The target is the GTPase-activating protein BEM2/IPL2 (BEM2) of Saccharomyces cerevisiae.

Target sequence: VPLEDVCERENTLIPTIVVKLLEEIELRGLDEVGLYRIPGSIGSINALKNAFDEEGATDNSFTLEDDRWFEVNAIAGCFKMYLRELPDSLFSHAMVNDFTDLAIKYKAHAMVNEEYKRMMNELLQKLPTCYYQTLKRIVFHLNKVHQHVVNNKMDASNLAIVFSMSFINQEDLANSMGSRLGAVQTILQDFIKNPNDYF

Starting antibody Fv, numbered sequentially along each chain: VH: EVQLVQSGAEVKKPGATVKISCKVSGYTFTDYYIHWVQQAPGKGLEWMGWINPDSGDTYYNQKFKDKATITADKSTDTAYMELSSLRSEDTAVYFCARGYYEDWFDPWGQGTLVTVSS VL: DIQMTQSPSSVSASVGDRVTITCKASQDIYSYVAWYQQKPGKAPKLLIYAASSLQSGVPSRFSGSGSGTDFTLTISSLQPEDFATYYCQQYYSYTFGGGTKVEIK

Backbone model:
Amino acid sequence: VPLEDVCERENTLIPTIVVKLLEEIELRGLDEVGLYRIPGSIGSINALKNAFDEEGATDNSFTLEDDRWFEVNAIAGCFKMYLRELPDSLFSHAMVNDFTDLAIKYKAHAMVNEEYKRMMNELLQKLPTCYYQTLKRIVFHLNKVHQHVVNNKMDASNLAIVFSMSFINQEDLANSMGSRLGAVQTILQDFIKNPNDYF
Amino acid sequence: EVQLVQSGAEVKKPGATVKISCKVSGYTFTDYYIHWVQQAPGKGLEWMGWINPDSGDTYYNQKFKDKATITADKSTDTAYMELSSLRSEDTAVYFCARGYYEDWFDPWGQGTLVTVSS
Amino acid sequence: DIQMTQSPSSVSASVGDRVTITCKASQDIYSYVAWYQQKPGKAPKLLIYAASSLQSGVPSRFSGSGSGTDFTLTISSLQPEDFATYYCQQYYSYTFGGGTKVEIK
């Protein structure tokens, strides 16, 4: 289901599933060694996804404080899988080339950092509100994960790799010969390290 | 062109150590993980582990966690896998492969035959 | 861990034949499946990713299908260069099927 349709249906700026999953990870998962890197049980991920589809879509009382959801890596896996299954990525299909072209120029030293940040902020302001707010929530979440790197061993480089497939679909990736993947990683790494520069 | 070039075949005695290299070219080394895969003679493929070359972070198949040590050198765009306390059952071809987290492998190195015999 | 049960272990076929290879995952892995071709003495070569997506440069006679637990690689009209061993792989946690050797009849 497209992101805008979920937010419209729920009358929210960020999908409820995203908020609940990230809040639970922030509550009890930030020090989990290999968070987002170590795979959760796929059976637990499927069970959690189905519970959201059946119980959590409209029910504010649905919670992850249940013995069924003890495995933090399954909660993290459910979140990653939700993002990968979105029909349109968080940079949107309409804008992903604009984002990545900018980062490619920056990586090639074709612009200075101040100009890159200014232009990146301009692109971010063009995103639909639910894309922007969901992206912002995720970036600040990943910044919190990064801040716990001493315990969880998940630095910005690992997080950028893990999440890059959520921000560029496989069709665009296959056509780019890898340059757009590196561009997405550069963008995400910068967002994770310096979220206040962009959001 | 993306290439992964591995070090040459090794013949070792039981108890020895071997270090296999995997030098990459044609892409930015730190943008992808490097995976290692074992293929015993006449057998199928078995994943051993991966490394993030940027951070040095690793993750291992439980079967190989006490056998293999995976490292990377960003200055030479080379990944390494060291196998310790070699036994005859470690005789195999060992491949490196470029991959992403939770992703397929493409391309693969040419393979390195390690033969362990007394 | 997720087991990939590949069948058949071998098939004897002629040029022009349709060849079908299956893999069954022990758990639902969505479409996290790749297929590889390996010729003797060579590294595996990627054919299919995401269960059904054809890798660039791979002939269209190769196709992949399935999702969840049951996956199929099909060679619609076998060519001389297709005699090789084929492996499926789940890449959620990286296990391979046992392989299928396609031999000339």
């Amino acid at each position: 289901v497209p992101l805008e349709d979920v937010c419209e249906r729920e009358n929210t700026l960020i999908p409820t599933i995203v908020v609940k999953l990230l809040e639970e990870i922030e509550l009890r998962g930030l020090d989990e060694v290999g968070l987002y890197r170590i795979p959760g049980s796929i059976g637990s991920i499927n069970a959690l996804k189905n519970a959201f589809d059946e119980e959590g879509a409209t029910d504010n009382s649905f919670t992850l404080e249940d013995d069924r959801w003890f495995e933090v890596n399954a909660i993290a896996g459910c979140f990653k899988m939700y993002l990968r299954e979105l029909p349109d990525s968080l940079f949107s299909h309409a804008m992903v080339n604009d984002f990545t072209d900018l980062a490619i120029k920056y990586k090639a030293h074709a612009m200075v950092n101040e100009e890159y940040k200014r232009m990146m902020n301009e692109l971010l302001q063009k995103l639909p509100t639910c894309y922007y707010q969901t992206l912002k929530r995720i970036v600040f979440h990943l910044n919190k994960v990064h801040q716990h790197v001493v315990n969880n061993k998940m630095d910005a480089s690992n997080l950028a790799i893990v999440f890059s497939m959520s921000f560029i679909n496989q069709e665009d990736l296959a056509n780019s010969m890898g340059s757009r993947l590196g561009a997405v990683q550069t963008i995400l790494q910068d967002f994770i390290k310096n979220p206040n520069d962009y959001f | 062109e993306v290439q992964l070039v591995q070090s040459g075949a090794e013949v070792k005695k039981p108890g020895a150590t071997v270090k296999i290299s995997c030098k990459v070219s044609g892409y930015t080394f730190t943008d992808y993980y490097i995976h290692w895969v074992q293929q015993a003679p006449g057998k199928g493929l078995e994943w051993m582990g991966w490394i993030n070359p940027d951070s040095g972070d690793t993750y291992y198949n439980q079967k190989f966690k006490d056998k293999a040590t995976i490292t990377a050198d960003k200055s030479t765009d080379t990944a390494y896998m060291e196998l310790s306390s070699l036994r005859s059952e470690d005789t195999a071809v060992y491949f490196c492969a470029r991959g992403y987290y939770e992703d397929w492998f493409d391309p693969w190195g040419q393979g390195t035959l390690v033969t362990v015999s007394s | 861990d997720i087991q990939m049960t590949q069948s058949p272990s071998s098939v004897s076929a002629s040029v022009g034949d349709r060849v079908t290879i299956t893999c069954k995952a022990s758990q639902d892995i969505y479409s996290y499946v790749a297929w590889y071709q390996q010729k003797p003495g060579k590294a595996p070569k990627l054919l299919i990713y995401a269960a059904s997506s054809l890798q660039s440069g791979v002939p269209s006679r190769f196709s992949g299908s399935g999702s969840g637990t049951d996956f199929t690689l099909t060679i619609s009209s076998l060519q001389p260069e297709d005699f090789a061993t084929y492996y499926c792989q789940q890449y959620y946690s990286y296990t391979f099927g046992g392989g299928t050797k396609v031999e000339i009849k």

All structures and outcomes described here are computed predictions, and none has been measured.

## Mutant 1: light-chain Y30K

The starting design, our first reference, has no reliable placement on BEM2, so light-chain Y30 in CDR-L1 has no assignable partners. Y30K ranks slightly better and becomes the reference. The placement stays uncertain, leaving the small advantage of a flexible cation over an aromatic ring unexplained.

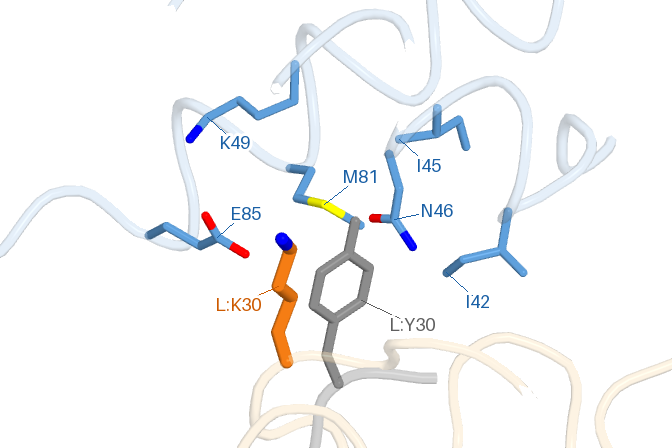
Light-chain Y30K, with the old side chain gray, the new one orange, and target residues including N46, M81 and E85 blue. In every panel, a dashed line is a polar contact in that particular model; the text goes by what most predictions agree on, which may be fewer bonds.

## Mutant 2: heavy-chain G99S + light-chain K30R

G99S adds a small polar side chain to CDR-H3, and K30R exchanges one cation for another. Neither old residue has dependable contacts. The pair ranks worse and is dropped. Without a trustworthy pose or a separate test, neither change can take the blame.

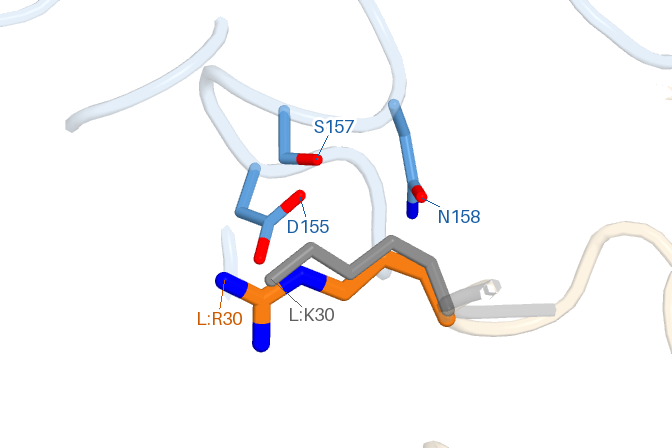
Light-chain K30R with target D155, S157 and N158, the old binder superimposed on the new pose.

## Mutant 3: heavy-chain D103N

Heavy-chain D103, a CDR-H3 residue whose partners are unknown, becomes a neutral amide of similar size. Predicted binding is much stronger, and this mutant takes over as the reference.

A credible pose now emerges, yet N103 only grazes target R84 and L173. The benefit may therefore come from removing the charge: a carboxylate is costly to strip of water, and it could also alter the loop's preferred shape.

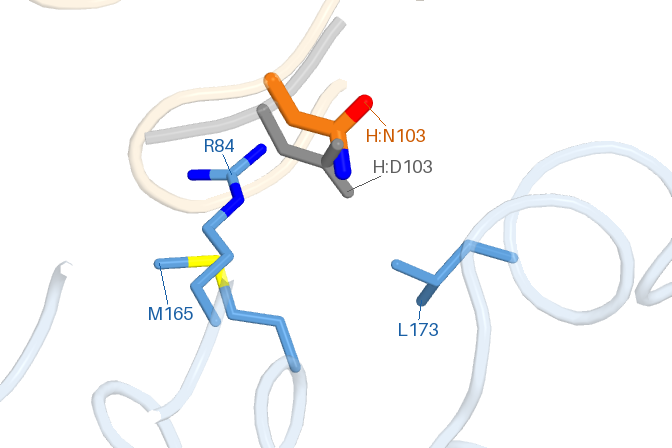
Heavy-chain D103N beside target R84, M165 and L173.

## Mutant 4: heavy-chain N52D + N103D + light-chain K30R

Heavy-chain N52 in CDR-H2 brushes target N158 and I161, much as N103 brushes R84 and L173. Light-chain K30 hydrogen-bonds to target N46 and rests against M81. The combination is predicted to be harmless but no help, so the reference stays.

Heavy-chain D52 skims target I161, while D103 forms a salt bridge with R84 and contacts M165. Light-chain R30 keeps the lysine's partners and adds a salt bridge to target E85, though close to the positive K49. Light-chain D28 also settles against target N46. Gains here may offset the cost of restoring D103.

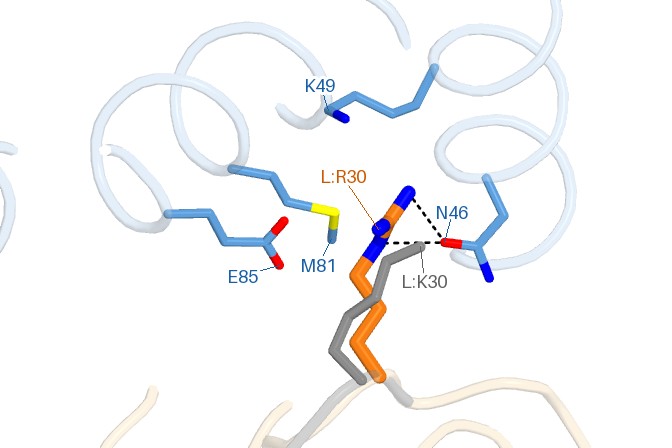
Light-chain K30R among target N46, K49, M81 and E85.

## Mutant 5: heavy-chain T30I + N103D + light-chain K30R

Heavy-chain T30 in CDR-H1 scarcely reaches target Q185, and the other two positions start as in mutant 4. This mutant underperforms in silico and is set aside.

Heavy-chain I30 remains marginal, and heavy-chain D103 and light-chain R30 repeat their salt bridges, but heavy-chain W104 loses its contact with target L173. Lost nonpolar packing may contribute, as may a hydrophobic isoleucine with little to cover it.

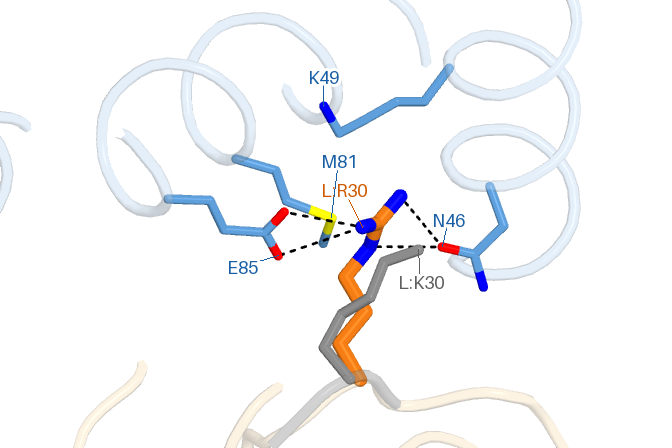
Light-chain K30R with target N46, K49, M81 and E85.

## Mutant 6: heavy-chain Y101E

Heavy-chain Y101 in CDR-H3 hydrogen-bonds to target K80 and to the backbone of Y36 and R37, and it lies against R37, V162 and M165. With glutamate in its place the design ranks better, and Y101E is carried forward.

E101 retains the V162 contact and makes a salt bridge with K80, giving up the rest. Pairing the lysine's charge appears to be worth more in this setting than the tyrosine's broader set of contacts.

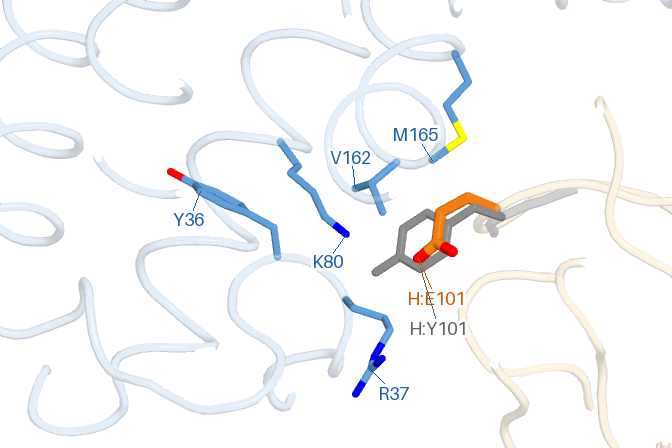
Heavy-chain Y101E with target Y36, R37, K80, V162 and M165.

## Mutant 7: light-chain Q27Y + D28Y + Y32Q

All three changes fall in CDR-L1. Q27 lies against target I42 and hydrogen-bonds to the G43 backbone, D28 makes a backbone hydrogen bond to target N46, and Y32 leans on target R84. Predicted binding is far weaker, and the reference is kept.

The antibody can no longer be placed reliably. Two new rings may crowd the loop, or removing the ring beside R84 may cost it a support, but this mutant cannot separate those possibilities.

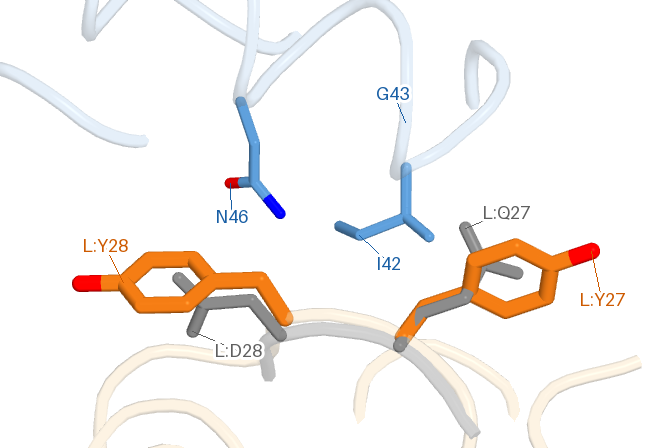
Light-chain Q27Y + D28Y near target I42, G43 and N46.

## Mutant 8: heavy-chain E101H + N103D

In the reference, heavy-chain E101 pairs with target K80 and touches V162, while N103 sits at the fringe of R84 and L173. Changing both leaves the ranking about level, and neither is adopted.

H101 hydrogen-bonds to target K80 and contacts R37, V162 and M165, and D103 pairs with R84. Heavy-chain D31, T58 and Y59 gain contacts, but heavy-chain D57 and E102 lose their salt bridges to target R37 and R84. The interface seems to trade interactions evenly, with R84 simply switching partners.

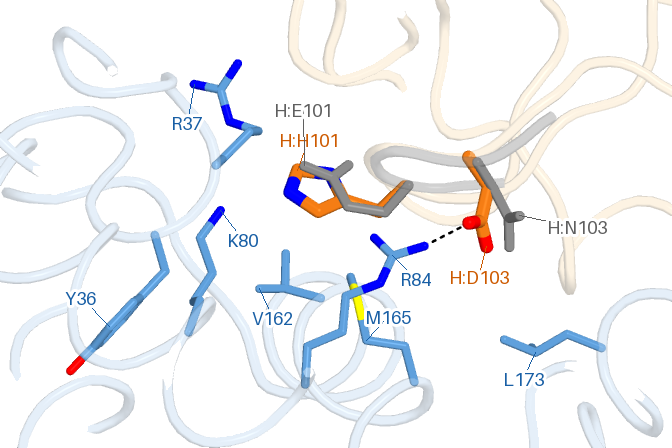
Heavy-chain E101H + N103D with target residues including R37, K80, R84 and V162.

## Mutant 9: heavy-chain D54E + E101H + N103D

The same pair now comes with a longer acid at heavy-chain D54, which hydrogen-bonds to target S157 from CDR-H2. Predicted binding is essentially unchanged, so the reference holds.

E54 hardly reaches S157. H101 again hydrogen-bonds to target K80, D103 takes R84 from heavy-chain E102, and heavy-chain Y100 gains a hydrogen bond to target S164 while leaving M165. The S157 bond looks dispensable, at least alongside these adjustments.

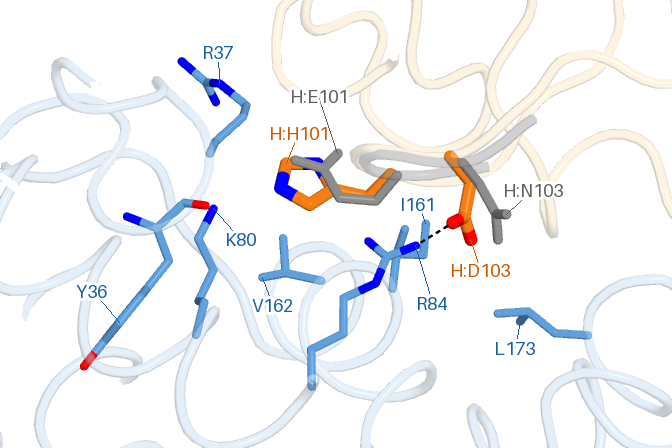
Heavy-chain E101H + N103D near target Y36, R37, K80 and R84.

## Mutant 10: heavy-chain N103D

Here heavy-chain N103, with its glancing contacts to target R84 and L173, is changed alone. The result ranks far worse, and asparagine stays.

The pose becomes unreliable, mirroring mutant 3. Aspartate creates a run of three acids at heavy-chain positions 101 to 103, which may strain the loop or raise the cost of burying it. Histidine at 101 could ease that burden in mutants 8 and 9. The acidic run cannot be the whole story, however, because D103 is also unfavorable beside Y101.

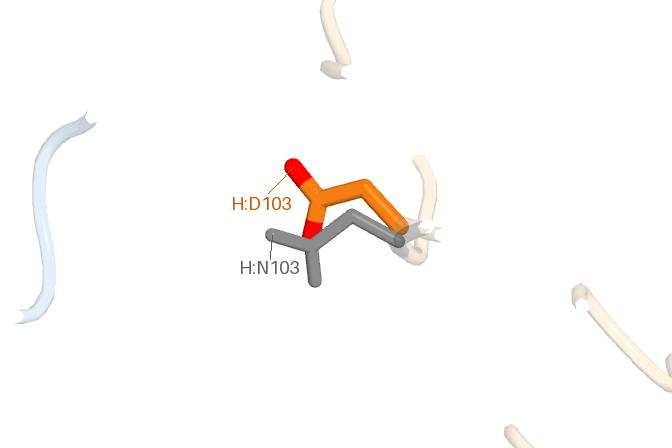
Heavy-chain N103D, the old binder superimposed on the new pose, with no target residue near enough to draw.

## Mutant 11: light-chain K30R

Light-chain K30, which hydrogen-bonds to target N46 and contacts M81, becomes arginine with no accompanying change. This mutant slightly outperforms the reference in silico and replaces it.

R30 preserves both interactions, and its broad guanidinium group forms a salt bridge with target E85. The gain may be small because target K49 brings a like charge nearby. Heavy-chain E102 also loses its salt bridge to target R84, and light-chain Q27 its hydrogen bond to G43.

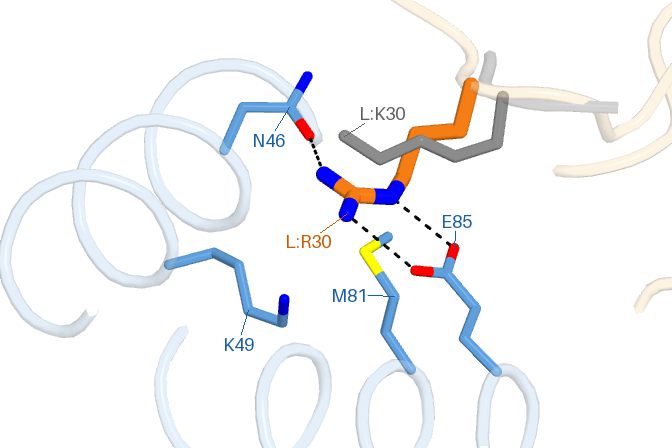
Light-chain K30R beside target N46, K49, M81 and E85.

## Mutant 12: heavy-chain E101Y + N103D + light-chain S93D

Heavy-chain E101 engages target K80 and V162, and N103 now grazes M165 as well as R84 and L173. Light-chain S93 in CDR-L3 has no consistent partner. Together the changes are predicted to be very harmful, and they are discarded.

Heavy-chain Y101 recovers its hydrogen bonds and D103 pairs with target R84, while light-chain D93 finds no steady contact. Position 101 loses its salt bridge, though, and heavy-chain W104 leaves target L173 and A174. These losses plausibly outweigh the new polar contacts.

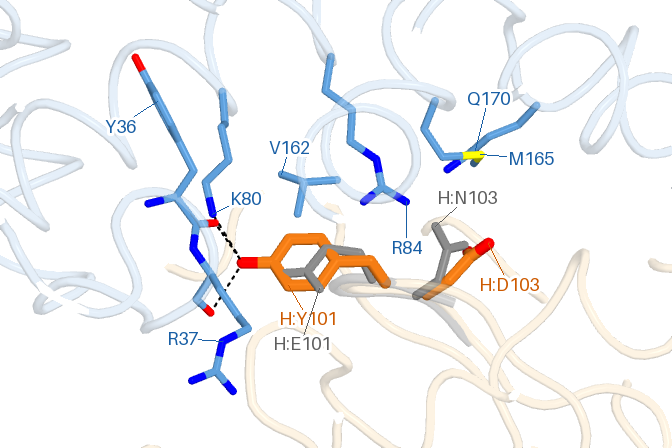
Heavy-chain E101Y + N103D with target residues including Y36, R37, K80 and R84.

## Mutant 13: heavy-chain E101F + N103D

Phenylalanine replaces the heavy-chain glutamate that pairs with target K80, and the lightly engaged N103 becomes aspartate. Predicted binding is weaker, leaving the reference in place.

F101 lies against target R37, K80 and V162, and D103 pairs with R84, but heavy-chain W104 loses target L173 and light-chain Y32 loses R84. Unlike glutamate or histidine, phenylalanine offers K80 no hydrogen bond. That is at most a partial explanation, since tyrosine offers one and mutant 12 still fares poorly.

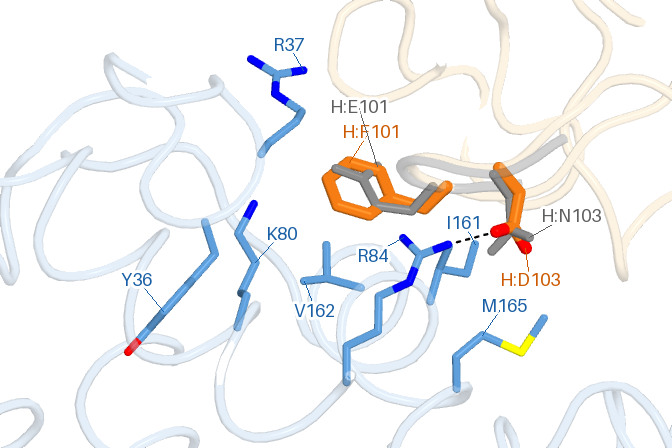
Heavy-chain E101F + N103D near target R37, K80, R84 and V162.

## Mutant 14: heavy-chain E101Y + N103D + light-chain Y91F

Light-chain Y91 in CDR-L3, in faint contact with target R84, loses its hydroxyl. Heavy-chain E101, the partner of target K80, and N103, near R84, return to their starting identities. The mutant underperforms by a wide margin in silico and is not kept.

No dependable pose remains to interpret. Because two helpful changes are undone at once, the result says little about the hydroxyl itself.

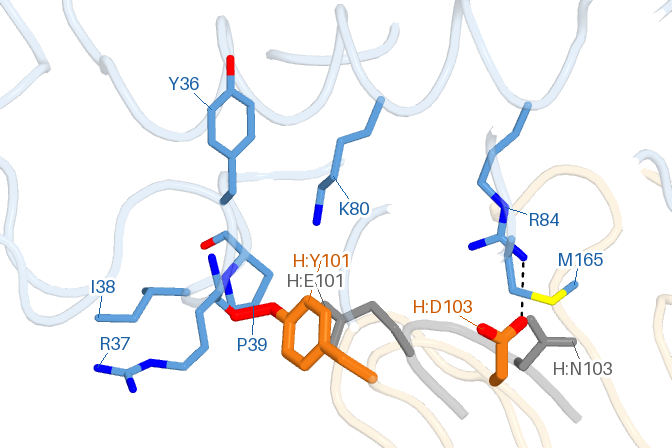
Heavy-chain E101Y + N103D with target residues including R37, P39, K80 and R84.

## Mutant 15: heavy-chain Y33W + E101Y + N103D

Heavy-chain Y33 in CDR-H1 rests on target I161 and is enlarged to tryptophan, alongside the same two reversions near target K80 and R84. This combination ranks far worse, and the reference stands.

W33 still contacts I161. Y101 hydrogen-bonds to target K80 and the R37 backbone, while D103 only skims R84 and M165. Heavy-chain E102 regains its salt bridge with R84, and heavy-chain V2 loses target S176. The reversions are a likely burden, but the effect of tryptophan is not isolated.

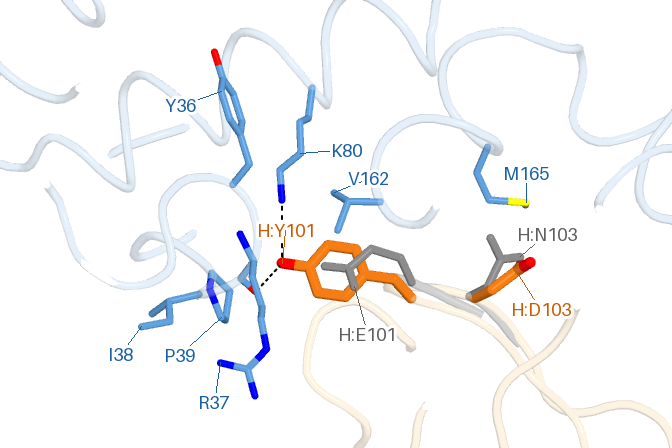
Heavy-chain E101Y + N103D near target R37, K80, V162 and M165.

## What the predictions favor against BEM2

The best design is mutant 11, which carries heavy-chain Y101E + D103N + light-chain Y30R relative to the start. It ranks far better than the starting design, and its interface is predicted with moderate confidence.

Final sequence: VH: EVQLVQSGAEVKKPGATVKISCKVSGYTFTDYYIHWVQQAPGKGLEWMGWINPDSGDTYYNQKFKDKATITADKSTDTAYMELSSLRSEDTAVYFCARGYEENWFDPWGQGTLVTVSS VL: DIQMTQSPSSVSASVGDRVTITCKASQDIRSYVAWYQQKPGKAPKLLIYAASSLQSGVPSRFSGSGSGTDFTLTISSLQPEDFATYYCQQYYSYTFGGGTKVEIK

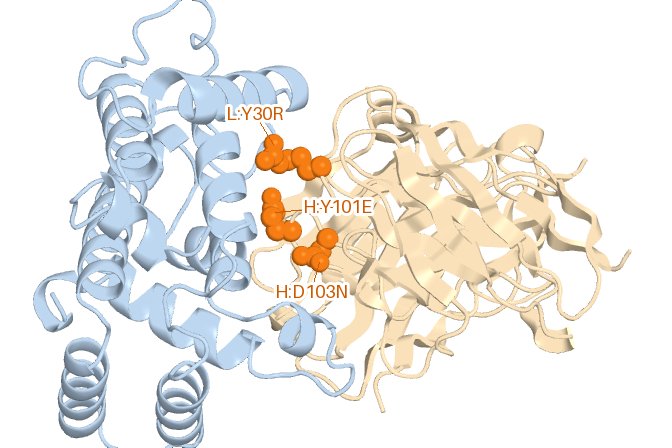
The whole final complex, with BEM2 pale blue, the antibody pale orange and the changed side chains as orange spheres.

The clearest preferences lie in CDR-H3. The predictions favor glutamate at heavy-chain 101, which joins E102 in pairing with target K80, and neutral asparagine at 103. Aromatic residues flank them: heavy-chain Y100 contacts target I161, M165 and L181, and W104 covers target Q170, L173 and A174. Heavy-chain W50 and D57 engage target R37 through packing and a salt bridge. Since these surrounding residues are never varied, their value is inferred from the modelled contacts.

On the light chain, the predictions mildly favor a long cation at position 30, preferably arginine, which reaches target N46, M81 and E85. They also favor keeping light-chain Q27, D28 and Y32 as a group, while light-chain I2, I29 and Y92 supply nonpolar surface around target I42.

The predictions disfavor aspartate at heavy-chain 103, which is tolerated in some combinations but never improves on the reference, even when it forms a salt bridge. Pairing it with tyrosine or phenylalanine in place of E101 ranks consistently worse. A new contact appears to help only when it outweighs what the change costs elsewhere.